Biochemist: The target is a UPF0033 domain-containing protein from Cycloclasticus: MKYDITLDAKGLNCPLPLLRLKQQLQKSSPGDIIKMLATDPASHLDVGVFIDKSNHQMLRHERDDDIQCFYIKVAD

The starting binder is a nanobody, numbered sequentially along its chain: QLQLVESGGGLVQAGGSMRLSCAASGTIDDYIVGWHRQAPGKQRELVAKIYKKRTYYDDSVKGRFTISRDNTKNTVYLQMNSLKVEDTAVYYCAAVPSPMLEDEYWGQGTQVTVSS

A model of the two together, with the target as the first chain:
């Protein structure tokens, strides 16, 4: 899937992956697609909840072994 | 101001099943609701959590425990199958509106005892 920004949060545990995502969203432009990588097994629920309560859009979630990959479109 | 009440605990033989309930005093639609447990002399640990259709399970309970919710009753359930003696603990229900918030609502707990 096409994307504009890589956010590497592998090896980080809650709340650090979400804090990094918040920081990246603040400095991203509307329409940017962030590819976020995480290894915390709770990240699927936690990132999902965060995006669900925001104006941003979860485009895709993938898992490759213990690495979770989220594609997030930055809201206008 | 959200109140949570756990029920359904008790004594069960190893290999048995039990269902815990967490009844909320108001809507929990926008809350992450989780089950935690604390065994004697141990730290409280997260067992499972649910937000809408999203679920998470600790590795120690995967395949044996199922978390679910009934929106019409503002209730979250923990179905526990294939119980082991090491599952013995006080089980607590907790609710938090966001994964980054520290203000949580907690129930008083329900004892689950698994005998061999």

Where do they meet?

Structural biologist: Mostly on target helices, around Leu18 and from Pro41 to Lys53. Binder Ile32, Tyr51 and Pro99 surround target Val49, while binder Lys49 and Arg54 form salt bridges with target Asp46 and Asp52, respectively. All structures and binding effects here are computed, not measured.

Biochemist: The first round combines Y51I and P97Q. What happens?

Structural biologist: Binder Tyr51, in CDR2, lies against target Val49, Asp52 and Lys53, and the backbone of Pro97, in CDR3, hydrogen-bonds to that lysine. Predicted binding is far weaker than for the start. No reliable pose emerges, and the two mutations' effects cannot be separated.

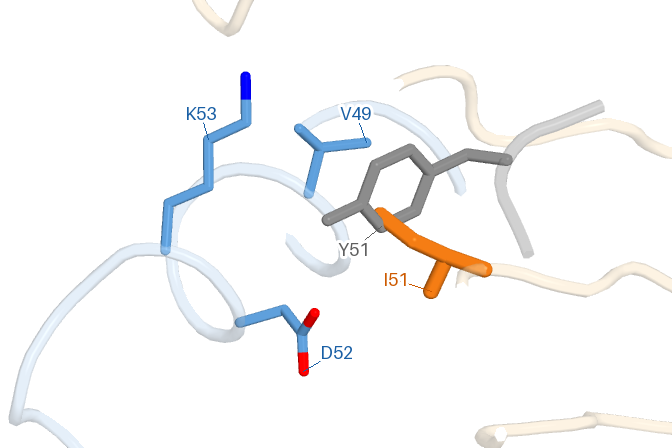
Y51I beside target Val49, Asp52 and Lys53, with the old side chain gray, the new one orange and target residues blue. Only one of the repeated predictions is pictured each time, with dashes for its possible hydrogen bonds; only those that persist from model to model count as bonds in the text.

Biochemist: What about P97E alone, at that backbone contact with target Lys53?

Structural biologist: The calculation favors it, and it becomes the running best. Glu97 keeps the backbone bond. Binder Tyr51 gains contact with target Leu45 and a hydrogen bond to target Asp52, whose salt bridge switches from binder Arg54 to Lys52. The benefit may therefore come indirectly, through a better-seated CDR2.

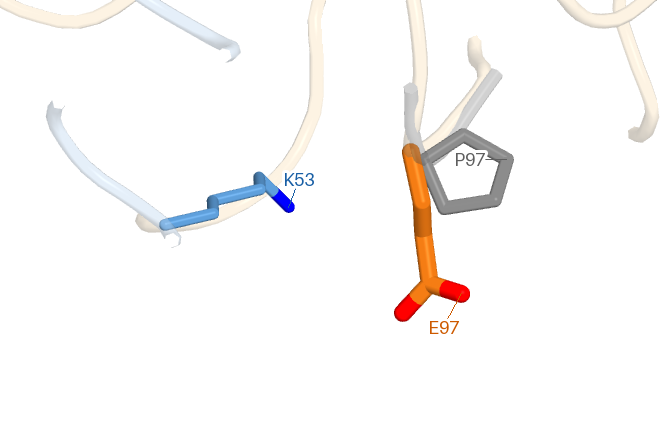
P97E beside target Lys53.

Biochemist: Building on that, how do E97W and P99Y fare?

Structural biologist: Binder Glu97 holds that backbone bond, and Pro99 nestles against target Leu18, Asp46 and Val49. Predicted binding is weaker. Trp97 adds packing on target Lys53, and Tyr99 hydrogen-bonds to target Asp46 but leaves Val49. Binder Ile32, Tyr51 and Met100 also lose contacts, suggesting that the added bulk disturbs the surrounding fit.

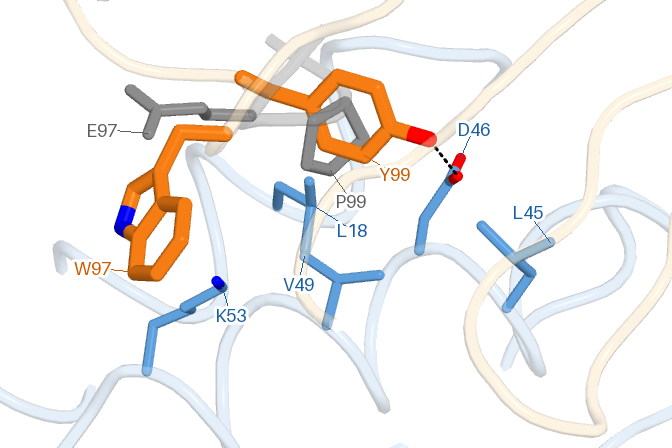
P99Y and E97W with target Leu18, Leu45, Asp46, Val49 and Lys53.

Biochemist: What does Y51M do?

Structural biologist: In the running best, Tyr51 spans target Leu45, Val49, Asp52 and Lys53, hydrogen-bonding to the aspartate. Methionine is strongly disfavored by the calculation, which yields no trustworthy pose. A flexible chain probably cannot replace the broad ring and its hydroxyl.

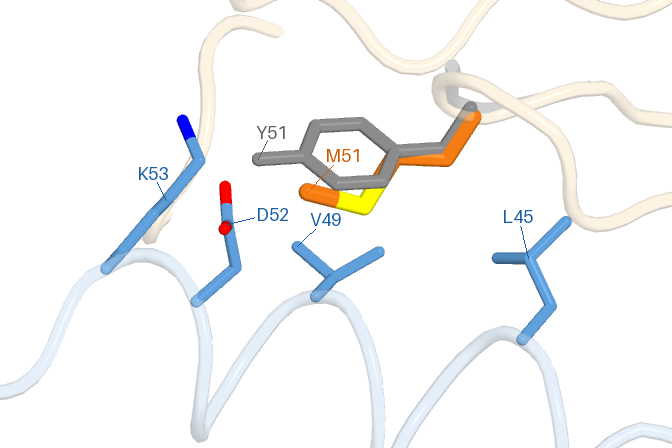
Y51M laid onto the earlier pose, with target Leu45, Val49, Asp52 and Lys53.

Biochemist: And R54A, further along CDR2?

Structural biologist: Binder Arg54 hydrogen-bonds to target His44 and lies along His44, Leu45 and Gly48. Predicted binding is essentially unchanged, so the running best keeps arginine. Alanine touches only Leu45, which suggests that those hydrogen bonds bring little net benefit.

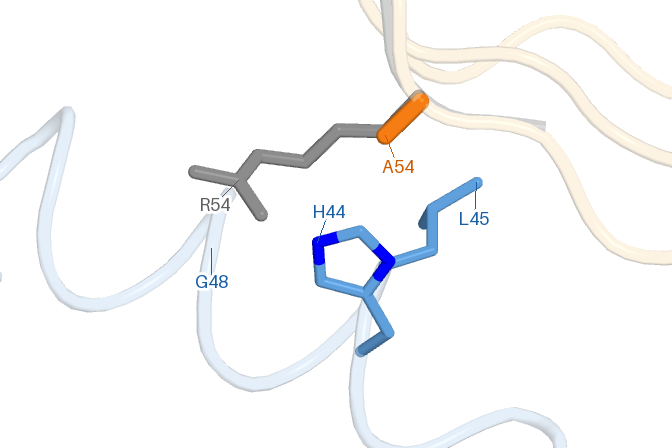
R54A with target His44, Leu45 and Gly48.

Biochemist: Suppose K52N comes with M100Y.

Structural biologist: Binder Lys52 pairs with target Asp52, while Met100 in CDR3 contacts target Leu18, Leu19 and Lys22. Predicted binding is much weaker, with no dependable placement of the binder. Either the missing charge or a polar hydroxyl near the leucines could be responsible.

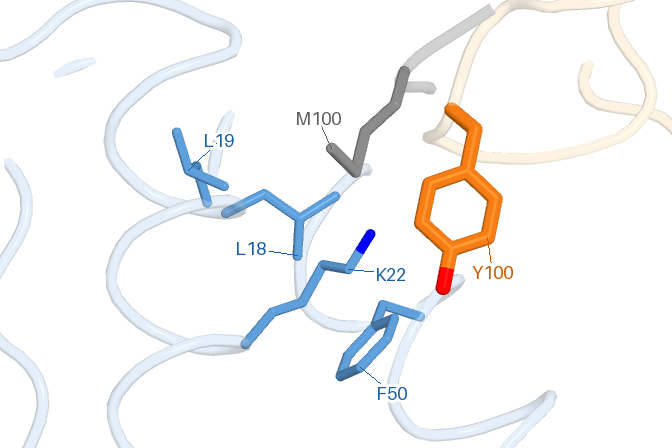
M100Y with target Leu18, Leu19, Lys22 and Phe50.

Biochemist: How does Y56V compare?

Structural biologist: Binder Tyr56 rests on target Pro41 and Ala42. The calculation shows no real preference, and tyrosine stays. Valine contacts target Ala42 and Leu45, binder Arg54 regains its salt bridge, and binder Tyr51 loses target Lys53. Apparently a smaller nonpolar group can serve here.

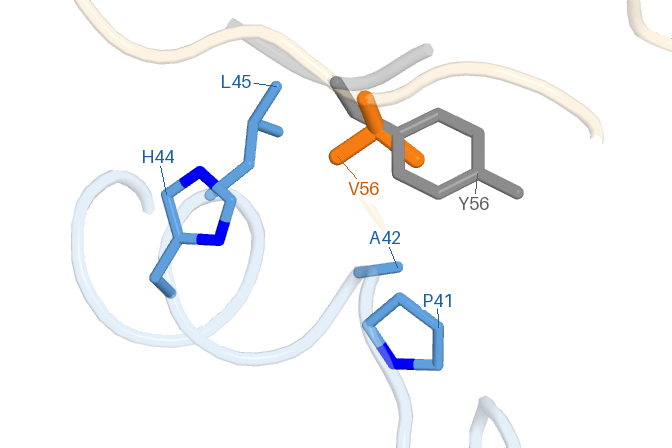
Y56V with target Pro41, Ala42, His44 and Leu45.

Biochemist: The next round pairs Y51M with T55I.

Structural biologist: Binder Tyr51 covers the target helix around Val49 and Asp52, whereas Thr55 only grazes target Leu45. The calculation heavily disfavors the pair and cannot settle on a pose. Y51M alone behaves similarly, so losing the tyrosine is probably explanation enough.

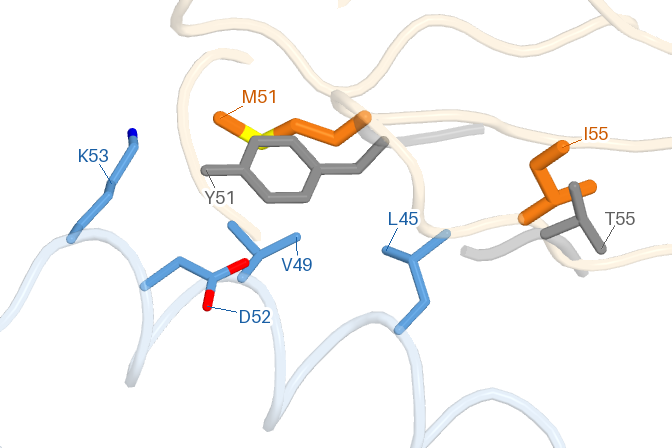
Y51M and T55I with target Leu45, Val49, Asp52 and Lys53.

Biochemist: What if Y56R replaces the ring on target Pro41 and Ala42?

Structural biologist: Predicted binding becomes far weaker, and the new contacts are too uncertain to describe. Since valine is tolerated, the likely trouble is placing a long, charged side chain against a small nonpolar patch.

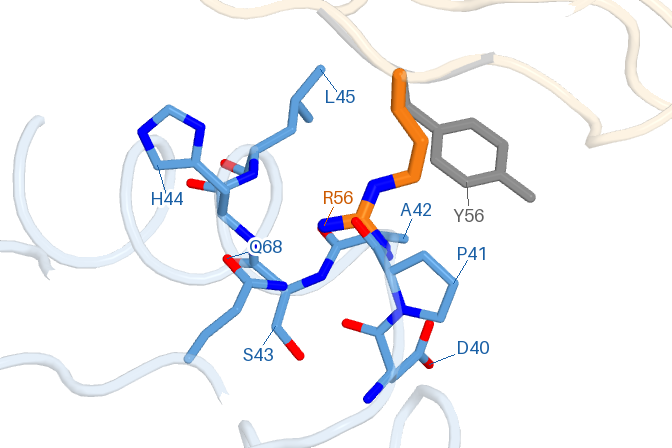
Y56R laid onto the earlier pose, with target residues including Pro41, Ala42 and Leu45.

Biochemist: And I50F together with P99G?

Structural biologist: Binder Ile50 just brushes target Leu45, while Pro99 sits on target Leu18, Asp46 and Val49. This pair is strongly disfavored by the calculation. Phe50 remains marginal, and Gly99 merely skims target Lys22. Binder Arg54 and Tyr56 gain contacts, but Asp30 and Tyr51 lose their hydrogen bonds to the target. Removing proline's packing and rigidity may shift the binder, though I50F could contribute.

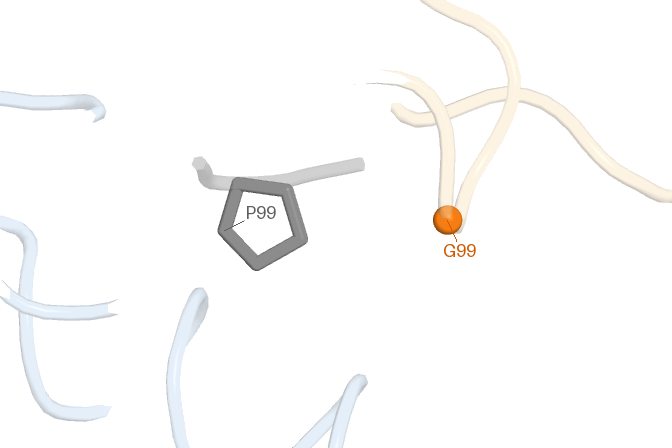
P99G with the old binder laid onto the new pose and no target residue near enough to draw.

Biochemist: What comes of I32L with Y56W?

Structural biologist: Binder Ile32, in CDR1, presses against target Leu45 and Val49, and Tyr56 meets target Pro41 and Ala42. Predicted binding is much weaker, and no credible complex results. Altered branching or the larger ring might spoil the fit, but neither is examined alone.

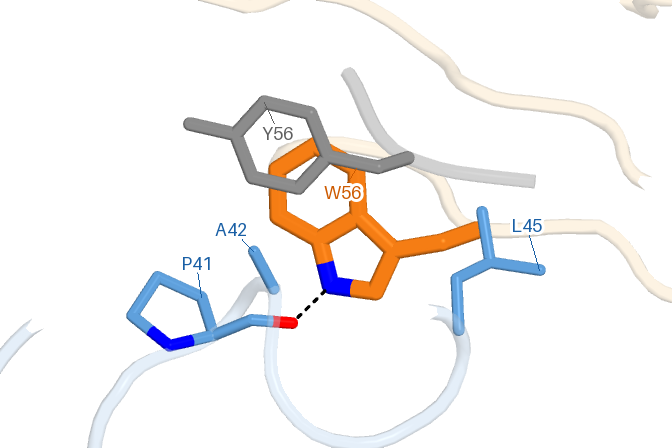
Y56W with target Pro41, Ala42 and Leu45.

Biochemist: How about D30N and M100F?

Structural biologist: Binder Asp30 bonds through its backbone to target Lys53, and Met100 touches target Leu18, Leu19 and Lys22. Predicted binding stays about level, so neither mutation is kept. Asn30 preserves the backbone bond, and Phe100 retains both leucines while trading Lys22 for target Phe50. Each seems to do its predecessor's job.

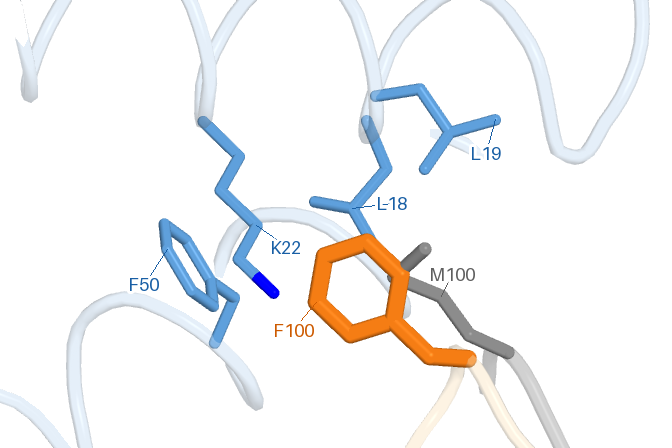
M100F with target Leu18, Leu19, Lys22 and Phe50.

Biochemist: What happens with T55S and D103F?

Structural biologist: Binder Thr55 scarcely reaches target Leu45, and Asp103 in CDR3 has no lasting target contact. Predicted binding is stronger, and both mutations join Glu97 in the running best. Ser55 and Phe103 remain just as peripheral, so the contacts explain neither the gain nor which mutation supplies it.

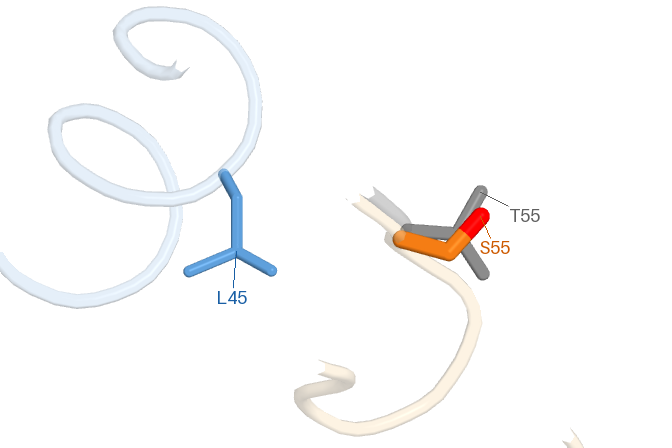
T55S beside target Leu45.

Biochemist: On that background, what does P99I do?

Structural biologist: Binder Pro99 still fits against target Leu18, Asp46 and Val49. The calculation strongly disfavors isoleucine. It touches the same residues, although binder Ile32 loses target Leu45. That modest change hardly explains the drop, so proline's constraint on the loop may be what matters.

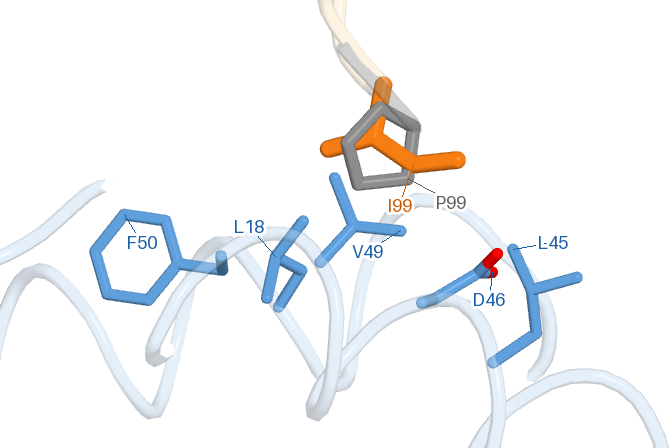
P99I with target Leu18, Leu45, Asp46, Val49 and Phe50.

Biochemist: And R54S, where arginine meets target His44, Leu45 and Gly48?

Structural biologist: Predicted binding is about the same, and the running best stands. Serine retains only the Leu45 contact. As with alanine, the hydrogen bonds to His44 look dispensable.

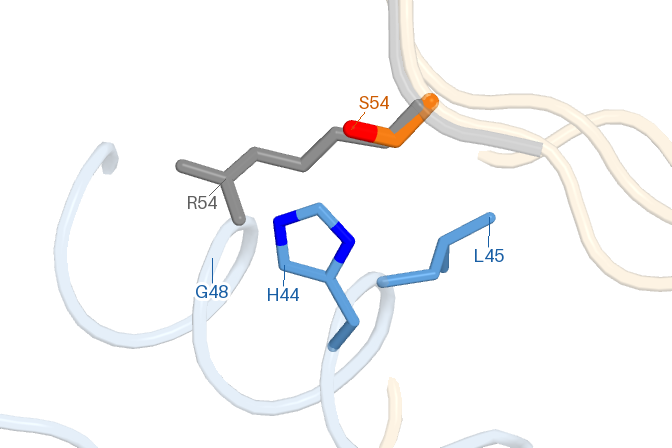
R54S with target His44, Leu45 and Gly48.

Biochemist: How does P99W fare in proline's place against target Leu18, Asp46 and Val49?

Structural biologist: It gives far weaker predicted binding, without a convincing pose. Tryptophan frees the backbone and adds considerable bulk, and both could distort CDR3.

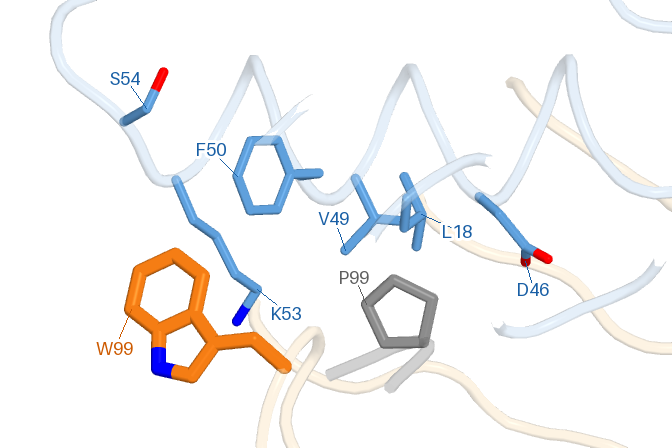
P99W laid onto the earlier pose, with target residues including Leu18, Asp46 and Val49.

Biochemist: What about Y51N?

Structural biologist: Binder Tyr51 still lies across target Leu45, Val49, Asp52 and Lys53, with its hydrogen bond to Asp52. Asparagine is heavily disfavored by the calculation, and the binder's position is unresolved. It can form hydrogen bonds, but probably lacks the necessary reach and packing surface.

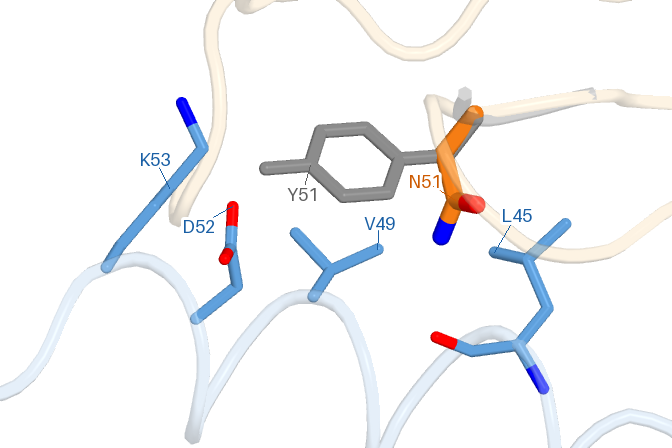
Y51N laid onto the earlier pose, with target Leu45, Val49, Asp52 and Lys53.

Biochemist: Another round combines Y56I and P99L.

Structural biologist: Binder Tyr56 covers target Pro41 and Ala42, and Pro99 meets target Leu18, Asp46 and Val49. Predicted binding is much weaker, leaving no reliable contacts to read. The other proline replacements make P99L the likelier cause, though Y56I cannot be cleared.

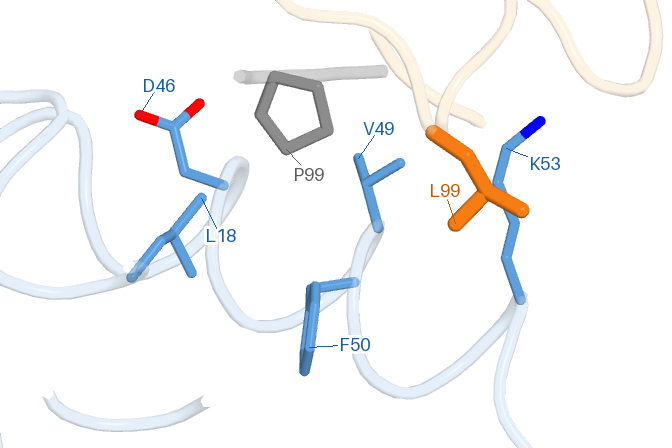
P99L laid onto the earlier pose, with target Leu18, Asp46, Val49, Phe50 and Lys53.

Biochemist: And R54Y?

Structural biologist: Binder Arg54 runs along target His44, Leu45 and Gly48, hydrogen-bonding to the histidine. Tyrosine is favored by the calculation and enters the running best. It contacts the same residues without those bonds. Glycine leaves the helix surface open, and a flat ring may cover it better than flexible arginine or small alanine and serine.

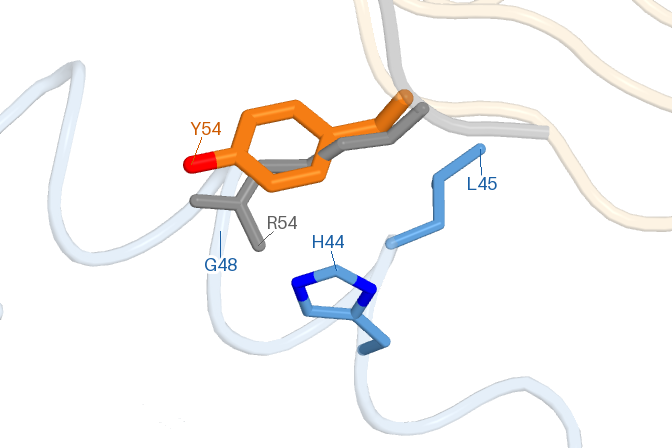
R54Y with target His44, Leu45 and Gly48.

Biochemist: Which design is best overall?

Structural biologist: The one carrying R54Y, T55S, P97E and D103F. Its predicted binding is far stronger than the start's, and its interface is modelled with confidence. Its sequence is: QLQLVESGGGLVQAGGSMRLSCAASGTIDDYIVGWHRQAPGKQRELVAKIYKKYSYYDDSVKGRFTISRDNTKNTVYLQMNSLKVEDTAVYYCAAVESPMLEFEYWGQGTQVTVSS

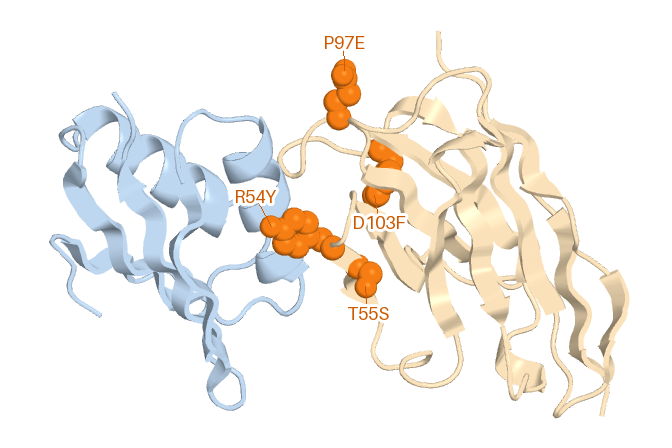
The final complex, with the target pale blue, the binder pale orange and side chains that differ from the start as orange spheres.

Biochemist: So what does this target want from a binder?

Structural biologist: The predictions favor close nonpolar packing over target Leu18, Leu45 and Val49, with binder Lys49 and Lys52 pairing with target Asp46 and Asp52. The clearest preferences are binder Tyr51, offering a ring and a hydrogen bond, and Pro99, offering a compact, constrained shape. Binder Ile32 shares that packing, though its only replacement comes with another mutation.

Around this core, the calculation favors tyrosine at binder position 54 and glutamate at 97, whose contact is through the backbone. Binder Ser55 and Phe103 help as a pair, for unclear reasons. Position 56 accepts tyrosine or valine, and 100 appears to accept methionine or phenylalanine. The predictions argue most clearly against replacing binder Tyr51 or Pro99, or putting arginine at 56.